The target was a Fur family transcriptional regulator from Burkholderiales, possibly a single domain of it.

Target sequence: MRRTLATRAVLGLFLANPQGTLSHAQALASLTARGLDINRVTLYRLLDRLAACGVLQRHADDGARTWRYGLADTGEGTAPRFECDACHRQFRLTEASAPTQAVASDLFRTLAGLGHQGLRVDVSIHGTCASCVPGADAGGEPLP

Starting minibinder sequence: MSRKEKLLKKAQKKLEEALRKMKSPEQAEQFMRTFTAMWNTFQSEPSDEEEDDAEEILEVFLEIAAELAS

This is the structural model for those sequences.
Amino acid sequence: MRRTLATRAVLGLFLANPQGTLSHAQALASLTARGLDINRVTLYRLLDRLAACGVLQRHADDGARTWRYGLADTGEGTAPRFECDACHRQFRLTEASAPTQAVASDLFRTLAGLGHQGLRVDVSIHGTCASCVPGADAGGEPLP
Amino acid sequence: MSRKEKLLKKAQKKLEEALRKMKSPEQAEQFMRTFTAMWNTFQSEPSDEEEDDAEEILEVFLEIAAELAS
């Protein structure tokens, strides 16, 4: 497969679902489902190159102990990602963006003071979403 | 103006034209955010080999944006 064709397929995959993240296996499965036959090693290298150029961001997924890729944000202060352990929904916690940025800024300041450069931080939160909490209001939250 | 800056400015102009035509404001915002991240990474001094990769990737990114804008 030509590099340009593979690059377009992978970029298109992430741009079609800009809020989502994919592991290596999920990215391969998605491309295969679209009829693209790509070597696994070639795909892994491409994902890393896209992250190195700033198009994608690589994040650790503590629950699966693997890497996940998503479209890069404007650098620091990306809203944390939440993954529900019960329903496996993944979504961004936009309401937690400001608190996360504050913590990240403190970390960056400390690490930069030690001379480290090119700093990024990824925040992933795992737990049970409100819909999956036992005893949650099953009848939908009243609208104000 | 450096070669890198000329490339980025040309790409920015093409992107802005595509964004103006995009139907989804959310999609347009995502493309701009991704481009900004690429811009910041590209400015942070890649090697010669990485610079060639970045240019290729940027071209593909702009092609996708143009397709969505049409």

Every structure and outcome here came from computational prediction, and none was measured in an assay.

Step 1 changed Q to K at position 27, in the binder's second helix, and did not appreciably alter predicted affinity. Q27 had no consistent contact with the target, whereas K27 hydrogen-bonded to the backbone of target L15. That bond apparently added little, and the starting design remained the incumbent.

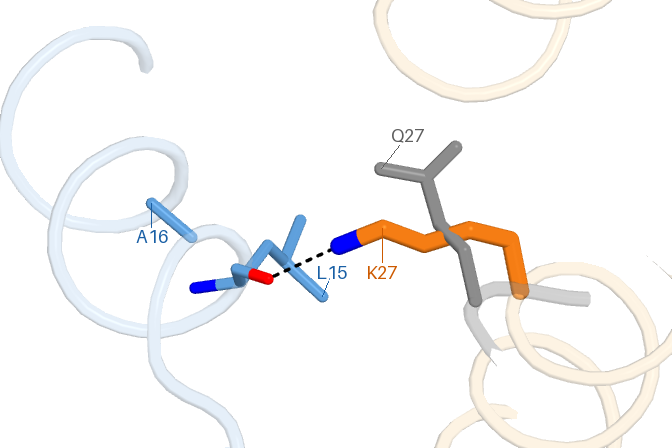
Q to K at position 27 beside target L15 and A16, with the old side chain gray, the new one orange and target residues blue. Throughout, dashed lines are the polar contacts of just the one model drawn; the description keeps to bonds found in a majority of the models.

Step 2 assessed E to F at position 56, in the third helix, and modelled binding was on par with the incumbent's. A salt bridge to target R3 gave way to packing against target R3, T4 and T7. The ring may have repaid roughly what the lost charge pair cost. E56 stayed.

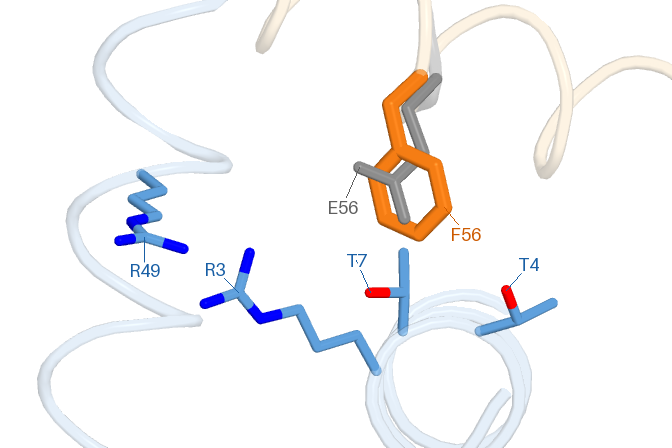
E to F at position 56, with target R3, T4, T7 and R49.

Step 3 combined F to E at position 31, R to N at position 33 and N to D at position 40, all in the second helix: a far worse predicted binder. F31 had rested against target L15, R33 had formed a salt bridge with target D73, and N40 had no regular partner. The variant could not be placed reliably, so its contacts were unknown. Putting a charge beside a leucine and removing an ion pair were both plausible costs, but neither was isolated. All three substitutions were dropped.

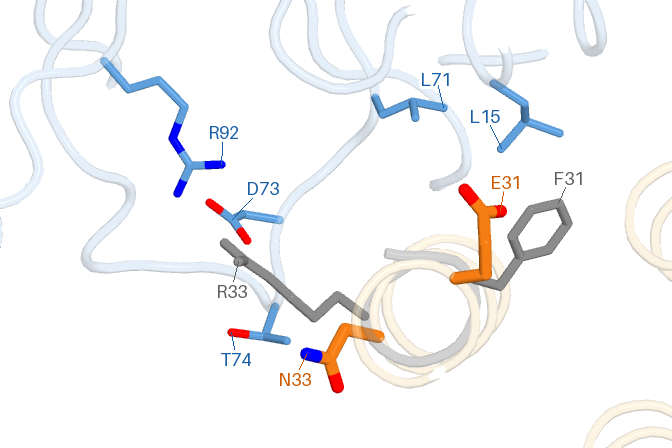
R to N at position 33 and F to E at position 31, with the variant laid onto the earlier pose beside target L15, L71, D73, T74 and R92.

In step 4, F to M at position 42, in the second helix, increased predicted affinity. F42 had made no lasting target contact, and M42 only grazed target C53, while binder A37 gained contact with target A72. So faint a touch hardly explained the gain, though the flexible methionine may have let the helix settle differently. This variant became the incumbent.

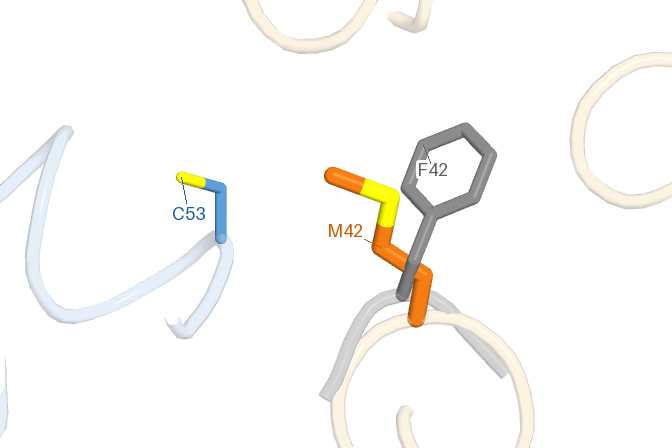
F to M at position 42 near target C53, with the old binder laid onto the new pose.

Step 5 assessed E to F at position 49, F to Q at position 61 and E to D at position 67, and computed binding was far weaker than the incumbent's. In the binder's third helix, position 49 stayed off the target and D67 kept the salt bridge to target R8. F61 had brushed target L11 in this model, and Q61 brushed target L11 and V55. Binder E56 and D53 gained contacts, but A37 lost target A72. A polar amide among hydrophobic residues was a possible cause, unproven in this combination. Nothing was kept.

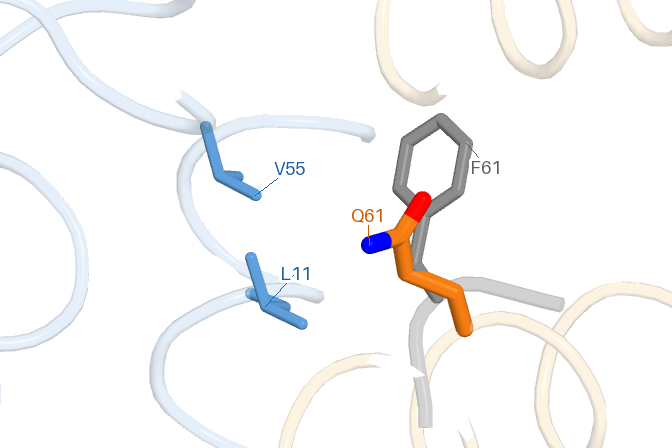
F to Q at position 61, with target L11 and V55.

Step 6 was I to L at position 57, in the third helix: a far worse predicted binder. I57 had sat firmly against target L50 and C53, whereas L57 only skimmed them and target T7 and L11. Binder A37 again lost target A72, although Q27 and V60 gained contacts. Since the two side chains are isomers, the site seemed sensitive to shape as well as hydrophobicity. I57 stayed.

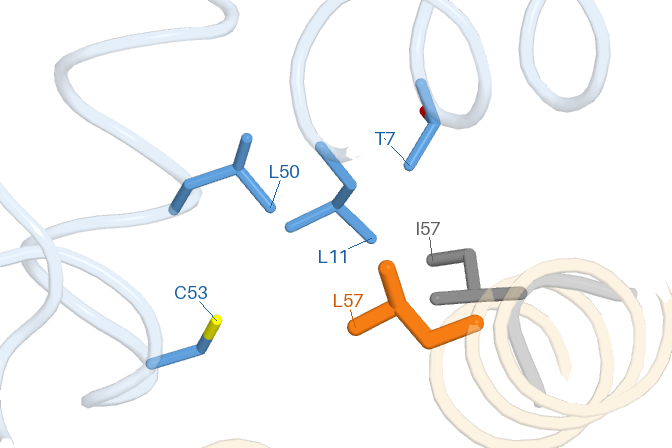
I to L at position 57 near target T7, L11, L50 and C53, with the old binder laid onto the new pose.

In step 7, A to N at position 37, in the second helix, left predicted affinity about the same. N37 kept alanine's contact with target A72 and added a hydrogen bond to its backbone. The bond may only have offset the cost of taking an amide out of water. The incumbent stood.

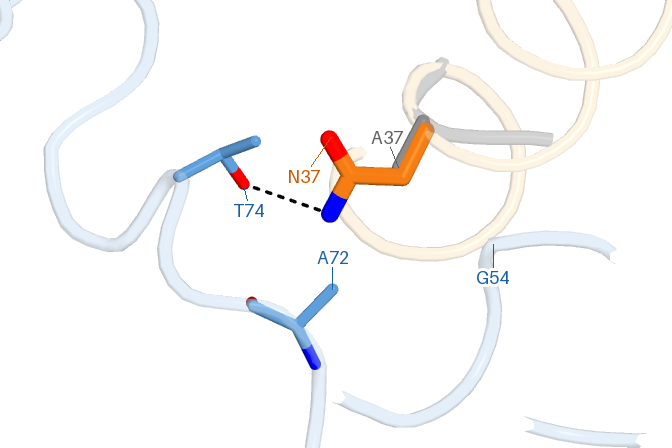
A to N at position 37 near target G54, A72 and T74, with the old binder laid onto the new pose.

Step 8 assessed I to Y at position 64, in the third helix, and modelled binding was stronger than the incumbent's. I64 had lain against target R8, L11 and L15, and Y64 covered these and also target G12. Glycine leaves a hollow on a helix surface, which the broad ring probably filled. Binder I57 and V60 gained contacts with target R49 and T4, respectively, while E63 lost its salt bridge to target R8. Y64 was carried forward.

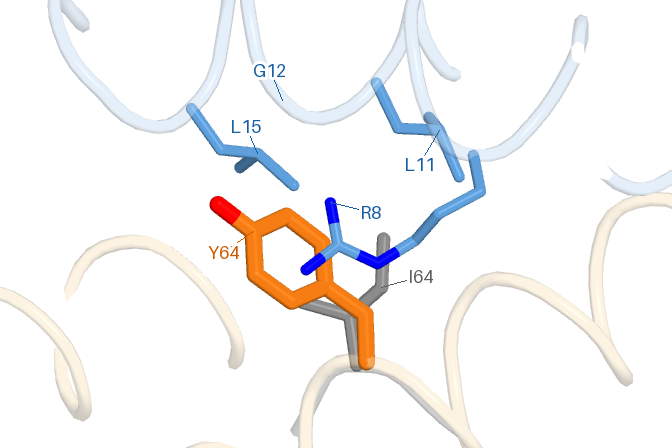
I to Y at position 64, with target R8, L11, G12 and L15.

Step 9 was F to M at position 61: a far worse predicted binder. Here F61 had leaned on target L15, while M61 made only glancing contact with target L11 and V55. Binder M38 gained target C53, but I57 lost target R49. Together with step 5, this suggested a need for the ring's bulk and rigidity, which even a hydrophobic chain did not supply. F61 stayed.

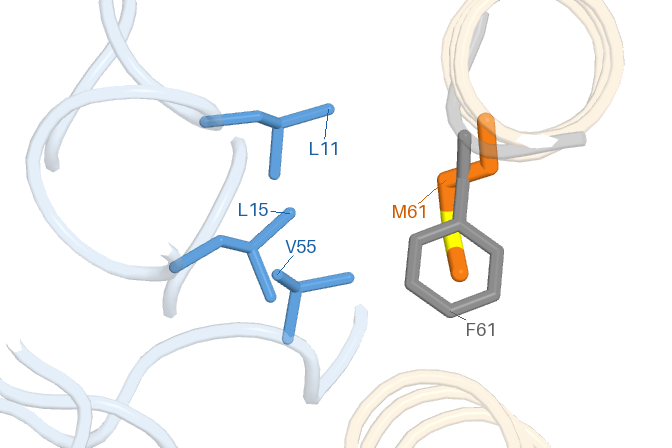
F to M at position 61, with target L11, L15 and V55.

In step 10, Y to L at position 64 decreased predicted affinity. L64 still met target R8 and L11 but no longer reached target G12 or L15, and binder I57 lost target R49. Leucine seemed too small to span the patch, and Y64 was retained.

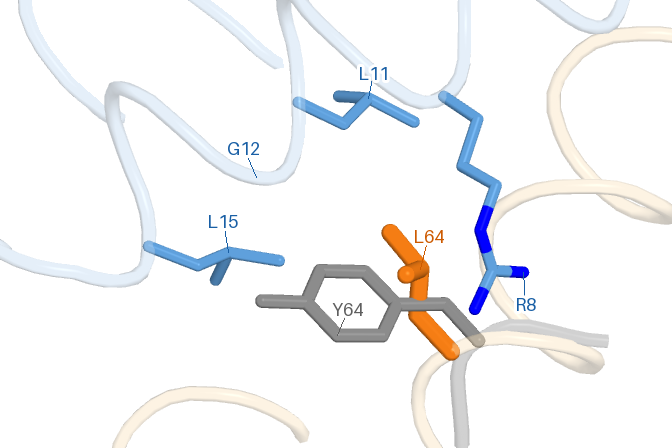
Y to L at position 64, with target R8, L11, G12 and L15.

Step 11 assessed A to N at position 37, N to R at position 40 and T to V at position 41, and computed binding was stronger than the incumbent's. A37 had only grazed target G54 and A72. N37 nestled against target G54 and T74 and hydrogen-bonded to the backbones of target A72 and D73. R40 gave up N40's faint touch on target T74, while binder R33 gained contact there. V41 kept threonine's contact with target C53 but not G54. An amide suits exposed backbone, yet N37 alone had been neutral on an earlier incumbent, so no single substitution could be credited. All three were carried forward.

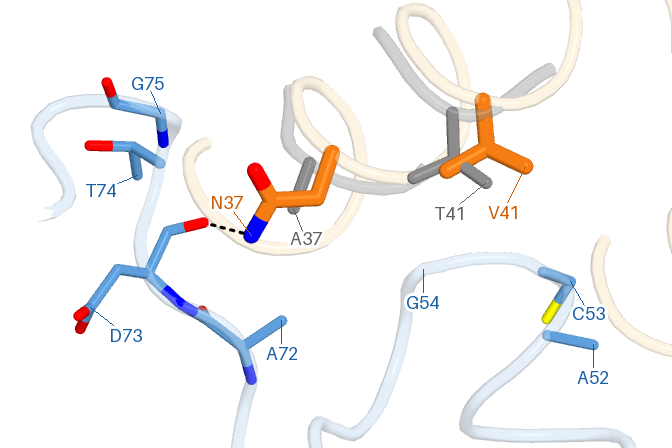
A to N at position 37 and T to V at position 41, with target A52, C53, G54, A72, D73, T74 and G75.

Step 12 was D to F at position 53, in the binder's third helix: a far worse predicted binder. D53 had formed a salt bridge with target R3 and lain against target R49. F53 contacted target L46, R49 and L50 but could not pair with a charge. Binder R33, I57 and V60 also lost contacts, although E63 regained target R8. This arginine-rich spot appeared to prefer a small acid, and D53 stayed.

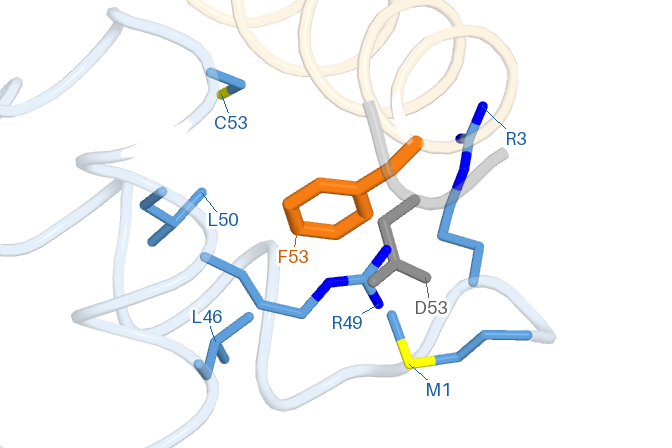
D to F at position 53, with target M1, R3, L46, R49, L50 and C53.

In step 13, R to V at position 33, N to S at position 37 and V to L at position 60 together decreased predicted affinity. Position 33 shifted from target T74 to D73. The shorter S37 traded asparagine's contacts for a hydrogen bond to the backbone of target G54. L60 kept target T4 and T7 but lost R8 and L11, as did binder Y64. Leucine may have held the third helix away, though blame could not be apportioned. The incumbent stood.

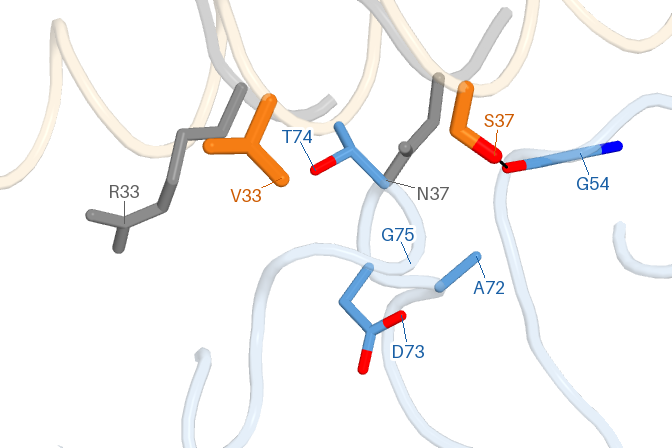
N to S at position 37 and R to V at position 33, with target G54, A72, D73, T74 and G75.

Step 14 assessed V to L at position 41, A to K at position 54 and I to T at position 57, and modelled binding was weaker than the incumbent's. L41 added target G54 to its contact with C53, and K54 pressed on target C53 where alanine had only brushed it. T57 kept target L50 and C53 but lost R49, and binder N37 exchanged its hydrogen bond to target A72 for one to G54. A smaller, polar residue at position 57 may have fitted less well, but it was not tested alone. None was kept.

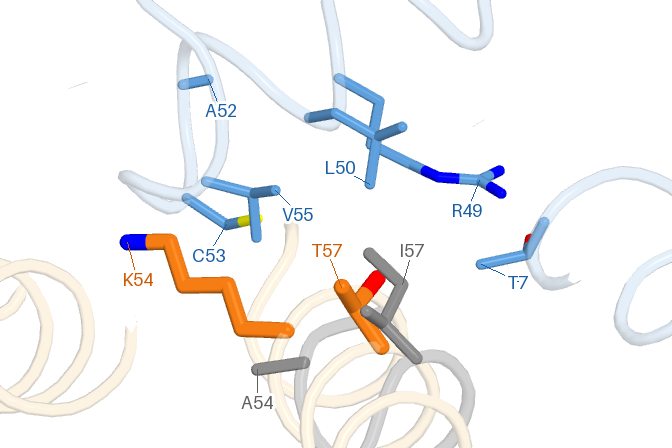
I to T at position 57 and A to K at position 54, with target T7, R49, L50, A52, C53 and V55.

Step 15 was Y to D at position 64: a far worse predicted binder. D64 formed a salt bridge with target R8 but gave up the ring's packing across target R8, L11, G12 and L15. Contacts also shifted around binder R33 and N37. An ion pair was evidently poor compensation for uncovering a largely nonpolar patch. Y64 stayed.

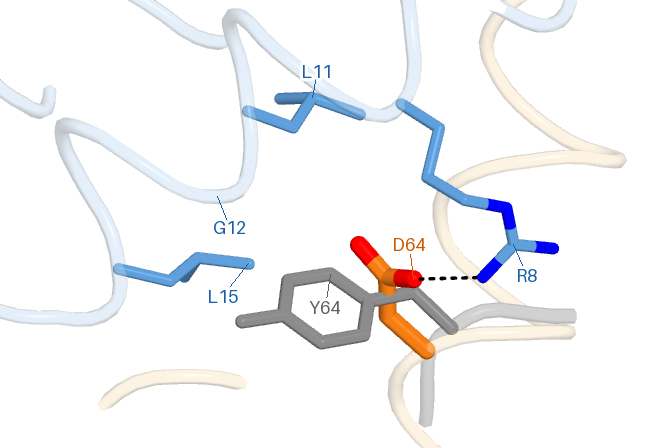
Y to D at position 64, with target R8, L11, G12 and L15.

In step 16, E to A at position 55, in the binder's third helix, did not noticeably alter predicted affinity. Neither side chain engaged the target, which probably explained the indifference. E55 stayed.

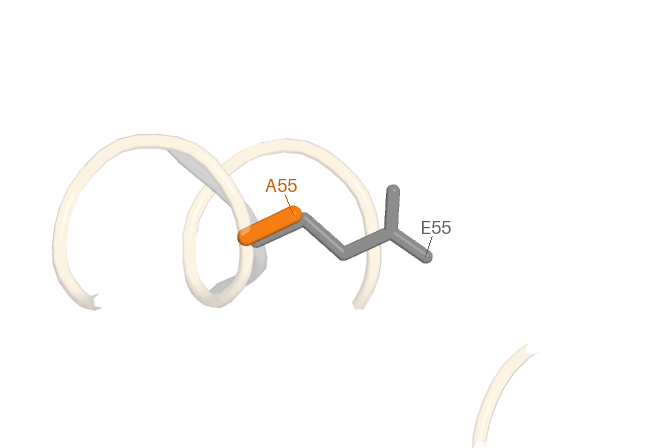
E to A at position 55, with no target residue close enough to be drawn.

Step 17 assessed Y to L at position 64 on the current incumbent, and computed binding was weaker. Of the tyrosine's partners, L64 kept only target L11. Binder D53 also lost its salt bridge to target R3, and N37 rearranged its hydrogen bonds. As in step 10, leucine seemed to cover too little, and Y64 was retained.

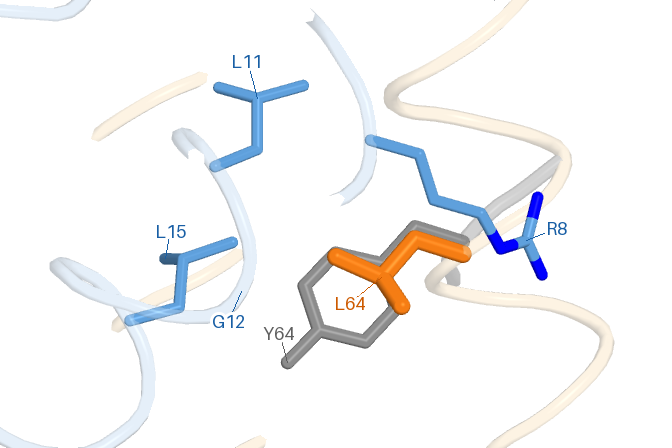
Y to L at position 64, with target R8, L11, G12 and L15.

The best design was the incumbent from step 11, carrying N37, R40, V41, M42 and Y64. Its interface was modelled with confidence, and its predicted binding was far stronger than that of the starting design.

Final sequence: MSRKEKLLKKAQKKLEEALRKMKSPEQAEQFMRTFTNMWRVMQSEPSDEEEDDAEEILEVFLEYAAELAS

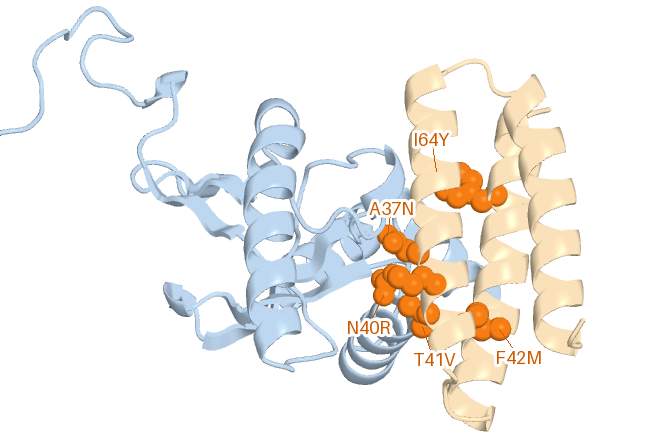
The whole final complex, with the target pale blue, the binder pale orange and side chains that differ from the start as orange spheres.

For this target, the predictions favored a third helix with closely fitting hydrophobic side chains: isoleucine at position 57 against target R49, L50 and C53, phenylalanine at 61 against target L15, and tyrosine at 64 across target R8, L11, G12 and L15. Binder V60 sat among them, and acids flanked them, with binder D53 and E56 paired to target R3 and E67 to target R8. Of these acids, D53 appeared important, while E56 could be replaced by a ring.

On the second helix, the favored arrangement placed binder F31 against target L15, T34 and M38 against target V55, and V41 against target C53, though none was varied alone. Methionine was preferred to phenylalanine at position 42. N37, bonded to the backbone of target A72 and D73, was part of a gain only alongside R40 and V41.

The predictions argued against leucine at binder position 57, methionine at 61, leucine or aspartate at 64, and phenylalanine at 53. They also gave little reward for an added hydrogen bond alone, and penalized a salt bridge gained at the expense of hydrophobic coverage.